A proline in a short loop between two helices is the landmark of this site on the target, a BsuPI domain-containing intracellular proteinase inhibitor protein from Halorubraceae. The binder is a helical minibinder of 70 residues. All structures and binding effects described here are computed, and none has been measured.

Target sequence: MRRVYDSEALRRDDEDPFSPVENDEGASRNHVNWTNVSHALVPQFLRSRAIAVDVQTSKDRYDPGEEIHFGVTFYNRFPLPVTIVTETPKPWRWAIDGNAEGSELSPNHPDERSLFRFGRSERKRFRRSWSGRVRIDQREWREAERGEHTLTVGIDAVHGAENLRAETTFHIE

Starting binder: HDEEEEDEIFRRLLAFLREATRGNPEAARKIRALRRAWENGDLDAALEILIRFLRRFGGLAAALGEEAQQ

The predicted pose of the binder on its target:
């Protein structure tokens, strides 16, 4: 709350081109800008609950060293646009057993809040993969242990992030 | 602090929905149910009511909006 949500900054430059939703979504026959309704009038507690998150691996069981492919779906349950305020320009993240993005190097994201926008009933699909290796230190990697592993995904939302997560399990044997 | 701000936003939402569906008794009942769910802290119920409301009436407001009728 104390960063981007110094609400005055939001109020001041709300012509932010990152929210010209009227051009892409709100340009309907009725000229009612429902994107502005969602952005301005739907409480964040409800907006975060409106996005369904799903994650699935390509299979339940993998060999050691096999690449683990997975799909992530975010679905806006509202028949109106929904915008989620995120902590950084990277709107969502995944982790294996709590290890962010499979122990990869993090991209440099400015610590600037951003918008993750969904159109009416929009479904966004992403595919990612994990090498099955875990970083031990700066240069050393090892294969993940055999057994059960947990893949977690989530939108990095400023509010309601706990409602914007999903997880699944898989085995390495 | 955030609860007060969220309540303010929610009250504005209700006012908007009431105006957009003025004169419709079905809408009025759903708006009352939505308010009660929110006041009881039942956010899942509030969400479901709002989703059904928007599906039921959001398209109607869009269809009527060529007059920019609120």
């Amino acid at each position: 709350m104390r960063r981007v949500y110094d609400s005055e900054a939001l109020r001041r430059d709300d012509e932010d081109p990152f929210s010209p939703v009227e051009n892409d979504e709100g340009a309907s026959r009725n000229h009612v800008n429902w994107t502005n309704v969602s952005h301005a009038l739907v409480p964040q507690f409800l907006r975060s609950r409106a996005i369904a998150v799903d994650v699935q691996t390509s299979k339940d069981r993998y060999d050691p060293g096999e690449e683990i492919h997975f799909g992530v779906t975010f679905y806006n349950r509202f028949p109106l646009p929904v915008t989620i305020v995120t902590e950084t320009p990277k709107p969502w993240r995944w982790a294996i057993d709590g290890n962010a993005e499979g122990s990869e190097l993090s991209p440099n994201h400015p610590d600037e809040r951003s918008l993750f926008r969904f159109g009416r009933s929009e479904r966004k699909r992403f595919r990612r993969s994990w090498s099955g290796r875990v970083r031990i230190d700066q240069r050393e990697w090892r294969e993940a242990e055999r057994g059960e592993h947990t893949l977690t995904v989530g939108i990095d939302a400023v509010h309601g992030a706990e409602n914007l997560r999903a997880e699944t399990t898989f085995h390495i044997e | 602090h955030d609860e007060e701000e969220e309540d303010e936003i929610f009250r504005r939402l209700l006012a908007f929905l009431r105006e957009a569906t003025r004169g419709n008794p079905e809408a009025a009942r759903k708006i009352r149910a939505l308010r009660r769910a929110w006041e009881n802290g039942d956010l899942d119920a509030a969400l479901e009511i709002l989703i059904r409301f928007l599906r039921r009436f959001g398209g109607l407001a869009a269809a009527l909006g060529e007059e920019a009728q609120q």

The proline is target Pro43, which binder Glu6, Ile9, Phe10 and Trp38 surround. Binder helix 3 lies across target Phe78, with its Asp44 and Glu48 forming salt bridges to target Arg49 and Arg77. Each design is compared with the parent sequence, meaning the best one so far.

I9R ranks higher than the starting binder. In helix 1, Ile9 rests against target Leu41 and Pro43. As the pose shifts, arginine keeps both, reaches Ala40 and Val42, and hydrogen-bonds to the Ala40 backbone. A long stem with a polar tip appears to suit this stretch, despite the like charge of target Arg47 nearby. Arg9 is carried forward.

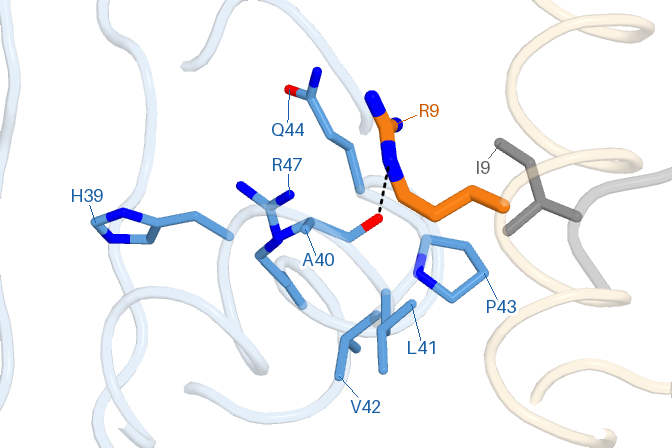
I9R beside target Ala40, Leu41, Pro43 and Arg47, with the old side chain gray, the new one orange and the target blue. The close-ups each come from a single predicted structure, whose polar contacts are dashed; the text follows the consensus of the predictions, so the two can differ.

For F16S+L43Q+L54N, the predicted effect is strongly negative. In the parent, Phe16 contacts target Trp34 and Leu41, Leu43 contacts Arg49, and Leu54 contacts Pro79 and Leu80. The variant has no reliable placement, plausibly because polar side chains replace hydrophobic ones across two helices at once. It is discarded.

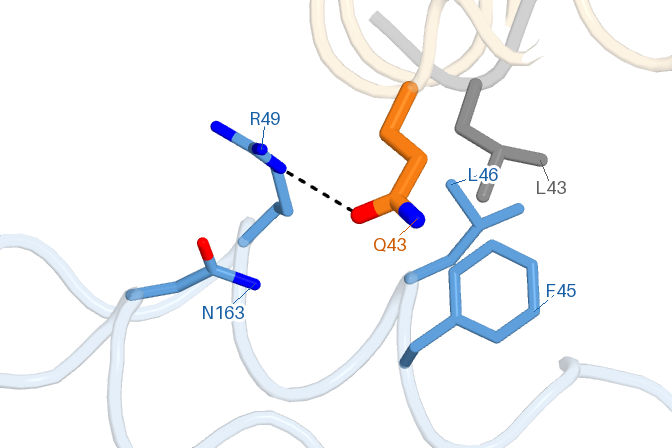
L43Q with target Phe45, Leu46 and Arg49.

With D2F+A62E, computed binding goes up. Near the start of helix 1, Asp2 touches only target His159, whereas phenylalanine also covers Gln44 and Phe45. In helix 3, Ala62 has no lasting contact, and glutamate just grazes target Trp34 and Arg120. The ring looks the likelier contributor, though this design cannot separate them. Both replacements enter the parent sequence.

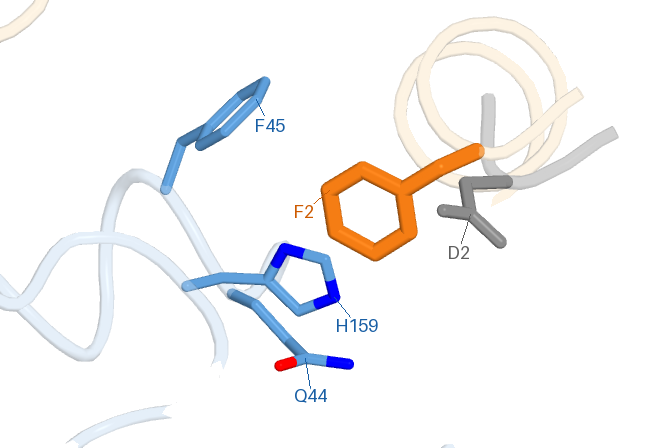
D2F with target Gln44, Phe45 and His159.

E6Y+F10L+L43M is far inferior by the score and is dropped. The parent's Glu6 lies against target Pro43, Gln44 and Phe45 and hydrogen-bonds to the backbone of the latter two. Phe10 also touches Pro43, while binder Leu43 meets target Phe45, Leu46 and Arg49. No dependable pose emerges, but losing a carboxylate suited to accepting backbone hydrogen bonds is a plausible cause.

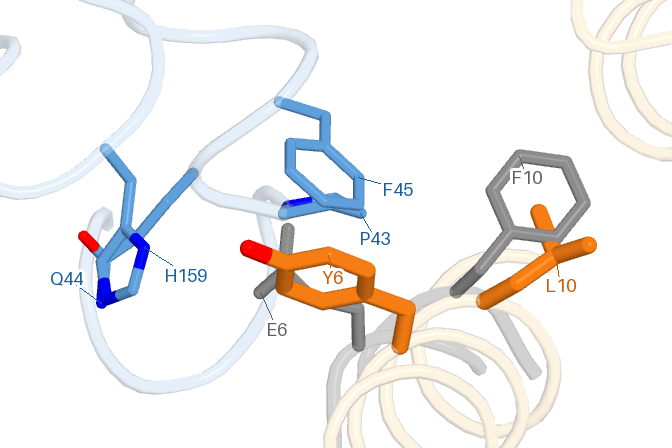
E6Y and F10L laid onto the parent's pose, near target Pro43, Gln44 and Phe45.

E6Y+I51F ranks much lower, so the parent stands. Besides removing Glu6, it puts a bulky ring where Ile51 of helix 3 meets target Arg77 and Phe78. The model again cannot place the binder with confidence. The shared tyrosine is the natural suspect, although it is not tested alone.

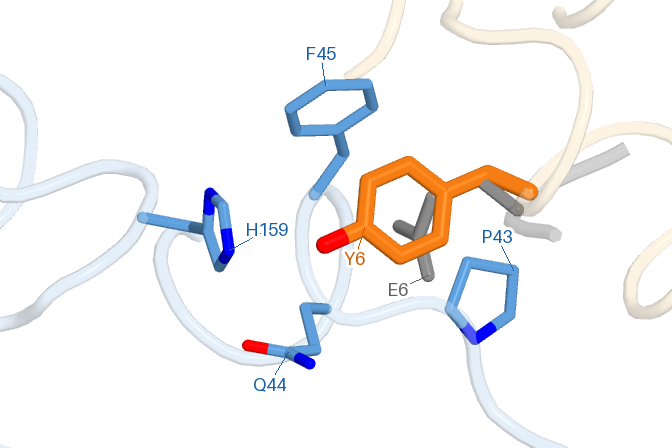
E6Y laid onto the parent's pose, near target Pro43, Gln44 and Phe45.

L47Q+R55Y is predicted to destabilize the complex and is not kept. In helix 3, Leu47 sits against target Arg49, Ala50 and Phe78; glutamine gives up Ala50 but touches Leu46 and bonds to its backbone. Tyr55 retains the arginine's hydrogen bond to the target Arg77 backbone, and adds packing on Pro79 and a bond to Ser121. The pose moves, and binder Phe16 gains contacts too. These gains do not explain the decline, which may reflect the cost of a polar amide in a hydrophobic patch.

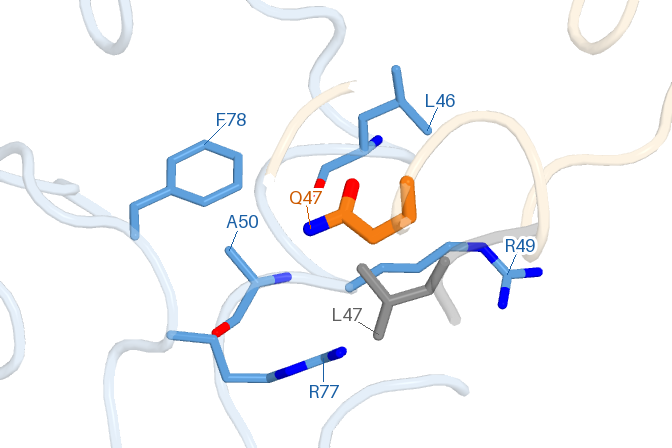
L47Q among target Leu46, Arg49, Ala50 and Phe78.

Computed binding goes down sharply with R9L+L47F. Leucine at position 9 keeps target Pro43 but loses Ala40, while phenylalanine at 47 adds target Arg77 to the existing contacts. In the altered pose, binder Leu54 and Arg55 gain contacts, but Phe2 leaves target Gln44 and His159. Any benefit along helix 3 seems outweighed by losses along helix 1, and the parent is retained.

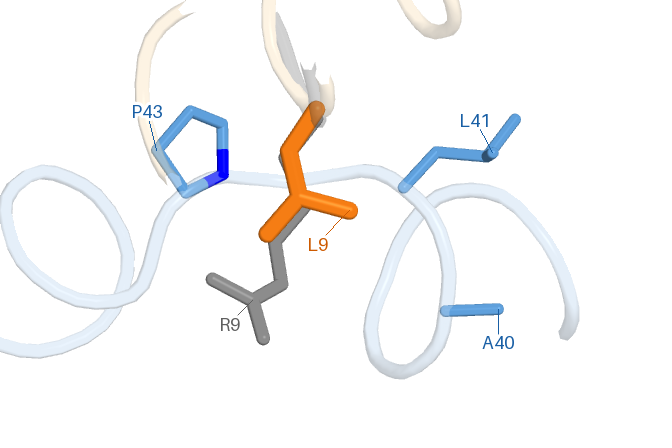
R9L with target Ala40, Leu41 and Pro43, the old binder overlaid on the new pose.

E6D+D44N has a large negative predicted effect and is set aside. The shorter Asp6 still hydrogen-bonds to the backbone of target Gln44 and Phe45 but no longer packs against Phe45. In helix 3, Asn44 reduces the salt bridge with target Arg49 to a hydrogen bond. The binder shifts, and its Phe2 loses Gln44. Length at position 6, charge at 44, or both may matter.

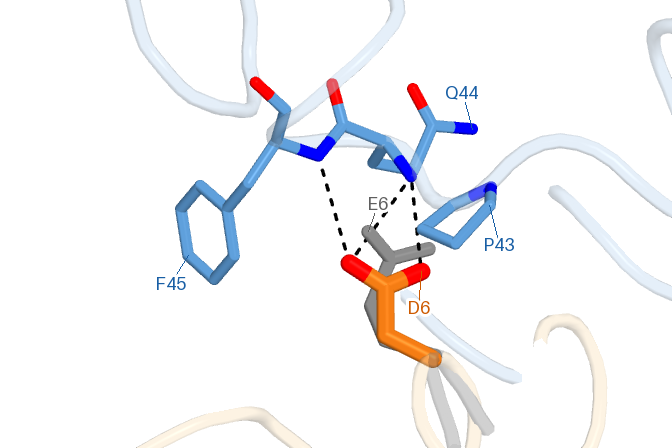
E6D with target Pro43, Gln44 and Phe45, the old binder overlaid on the new pose.

L43Y+A61L+G65A is superior by the score. Tyrosine keeps the leucine's contacts with target Phe45 and Arg49 but not Leu46. Position 61 remains marginal, with leucine brushing only target Trp34. Gly65 scarcely reaches target Val32, whereas alanine, which also favors a helix, packs on Val32 and Trp34. The adjusted pose brings binder Trp38 onto Phe45 and Leu54 onto Phe78. The credit cannot be divided, and all three replacements are adopted.

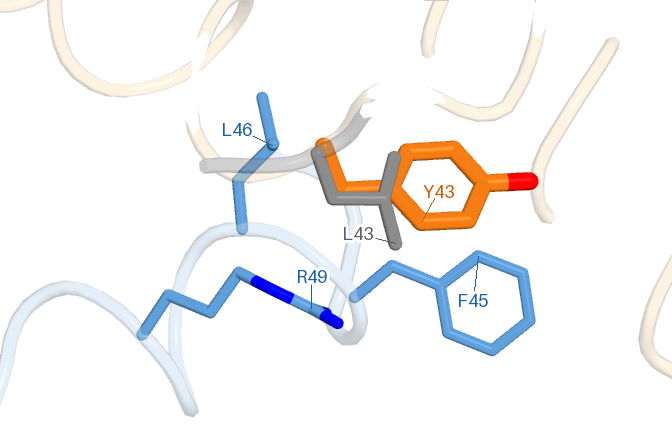
L43Y with target Phe45, Leu46 and Arg49.

A65F ranks lower, leaving alanine in place. The ring keeps target Val32 but trades Trp34 for Val37. The pose changes, and distant binder Arg9 loses its hydrogen bond to the target Ala40 backbone. This suggests room for a methyl group here, but not for a ring without moving the binder.

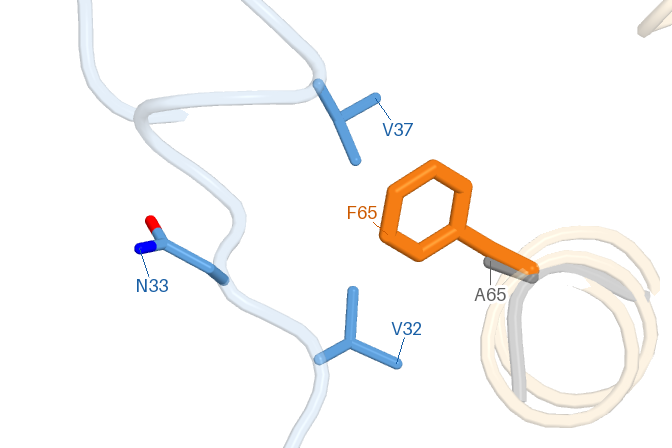
A65F with target Val32, Asn33 and Val37, the old binder overlaid on the new pose.

R12M leaves computed binding essentially unchanged. Arg12 of helix 1 only skims target Ala40 and Leu41, and methionine settles against Leu41. The extra hydrophobic contact apparently adds little at this edge of the interface, so arginine stays.

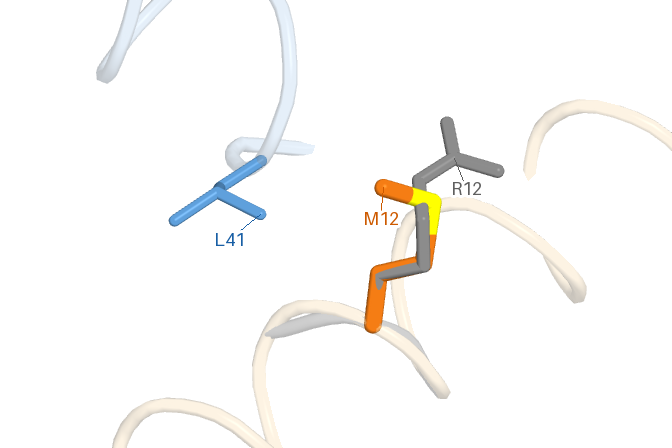
R12M beside target Leu41, the old binder overlaid on the new pose.

The predicted effect of R12K is neutral. Lysine preserves the charge and lightly touches target Leu41. Elsewhere, binder Gln69 gains target Val32 while Arg55 loses its bond to the Arg77 backbone. Position 12 seems tolerant of long, flexible side chains, and the parent is unchanged.

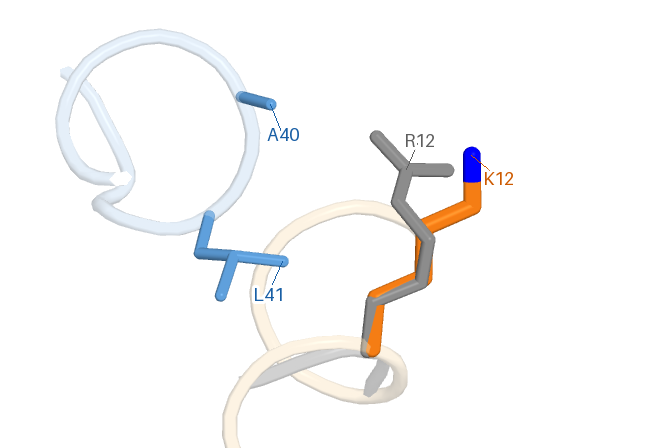
R12K beside target Ala40 and Leu41.

I51M ranks level with the parent sequence. Methionine covers target Arg77 and Phe78 as isoleucine does, and binder Leu47 picks up target Leu46. Either aliphatic shape seems adequate, and Ile51 remains.

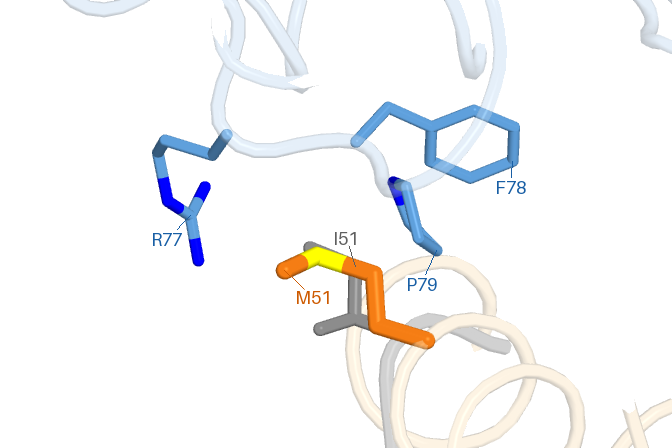
I51M with target Arg77, Phe78 and Pro79.

F2D is inferior by the score. Restoring the original aspartate keeps target His159 but gives up Gln44 and Phe45. This single replacement isolates the value of the ring, probably as a nonpolar cover for those residues. Phe2 is kept.

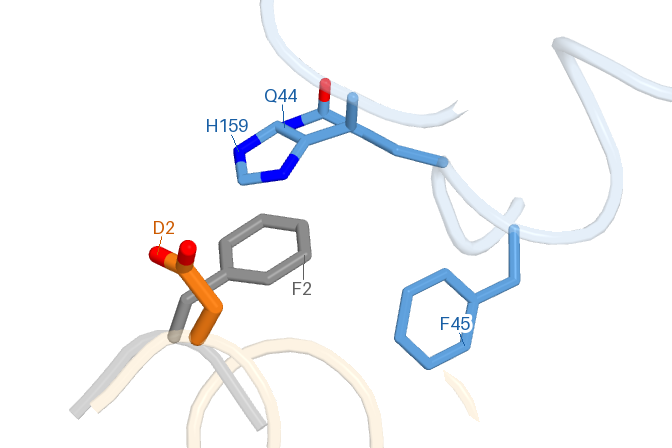
F2D with target Gln44, Phe45 and His159.

E6K+R9I+F16Y is predicted to destabilize the complex severely and is rejected. Lysine cannot accept the hydrogen bonds that Glu6 makes with the backbone of target Gln44 and Phe45. Isoleucine lacks the polar tip that Arg9 offers Ala40, and tyrosine adds a hydroxyl where Phe16 meets target Trp34 and Leu41. No credible pose results. Since the starting binder docks with Ile9, the charge reversal is the likelier culprit, though unproven.

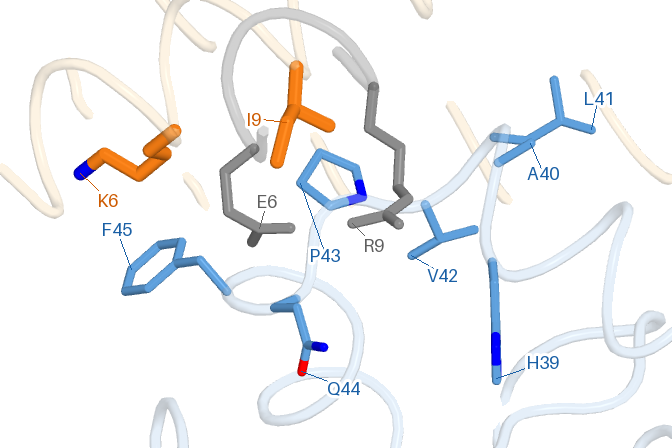
R9I and E6K along target residues His39 to Phe45.

L54F+E66L is predicted to stabilize the complex. In helix 3, Phe54 keeps the leucine's contacts with target Phe78 and Leu80 while releasing Pro79, which binder Ile51 takes up. Glu66 hardly reaches target Val32, but leucine lies against Asn30, His31 and Val32. As the pose shifts, binder Leu47 gains target Leu46, Arg9 switches its backbone bond from Ala40 to His39, and Arg55 loses its bond to Arg77. Aromatic packing, broader loop coverage or both may be responsible, and the pair is carried forward.

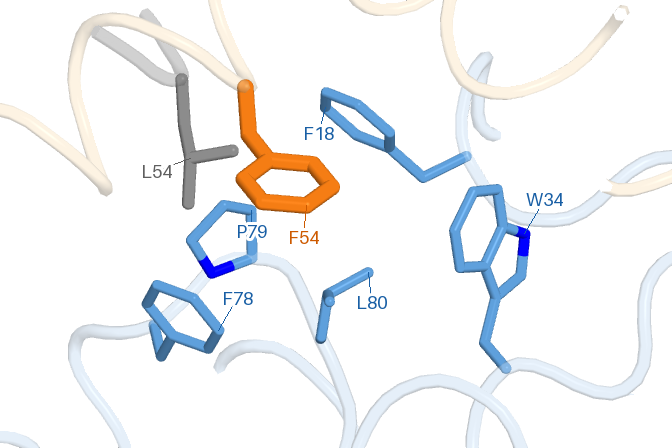
L54F with target Trp34, Phe78, Pro79 and Leu80.

E62S makes no appreciable difference to computed binding. Glu62 now rests on target Trp34, whereas serine only brushes Val32 and Trp34. That packing and the negative charge both appear dispensable, and the parent keeps glutamate.

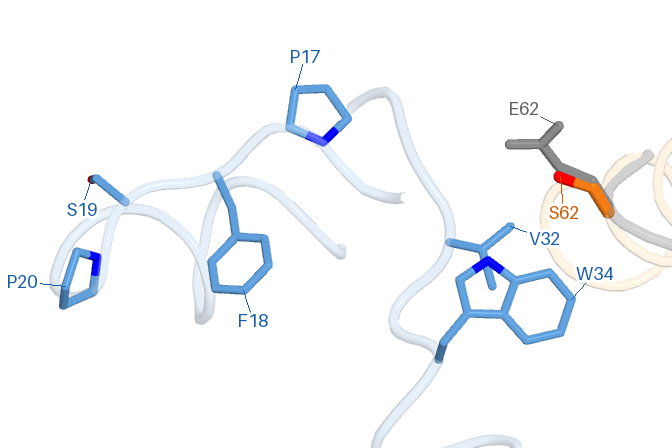
E62S near target Val32 and Trp34.

The best design overall is therefore I9R+D2F+A62E+L43Y+A61L+G65A+L54F+E66L. It ranks far higher than the start, and its interface is predicted with confidence.

Final binder: HFEEEEDERFRRLLAFLREATRGNPEAARKIRALRRAWENGDYDAALEILIRFFRRFGGLLEALALEAQQ

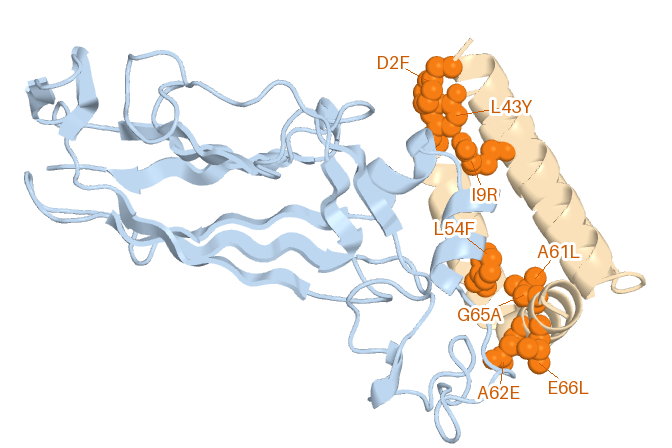
The final complex, with the target pale blue, the binder pale orange and the side chains that differ from the start as orange spheres.

The predictions favor a binder that surrounds target Pro43 and satisfies the neighboring backbone. Single replacements support a long hydrogen-bond donor, arginine, at binder position 9 and an aromatic ring at position 2 over target Gln44 and Phe45. Glutamate at 6 appears central, since every design that replaces it falls far behind, though always alongside other changes. Binder Phe10 and Trp38 complete the enclosure, with Leu13 and Phe16 on target Leu41.

Along helix 3, the predictions favor hydrophobic side chains around target Phe78: Leu47, Leu50, isoleucine or methionine at 51, and Phe54. Binder Tyr43 covers target Phe45, and acidic residues at 44 and 48 pair with target Arg49 and Arg77. Near target Val32, a small residue at 65 and leucine at 66 fit well, while positions 12 and 62 tolerate the replacements tried. The models disfavor a ring at 65 and aspartate at 2. On the weaker evidence of combined replacements, they also argue against altering Glu6, neutralizing Asp44 or putting small polar side chains in place of the hydrophobic contacts.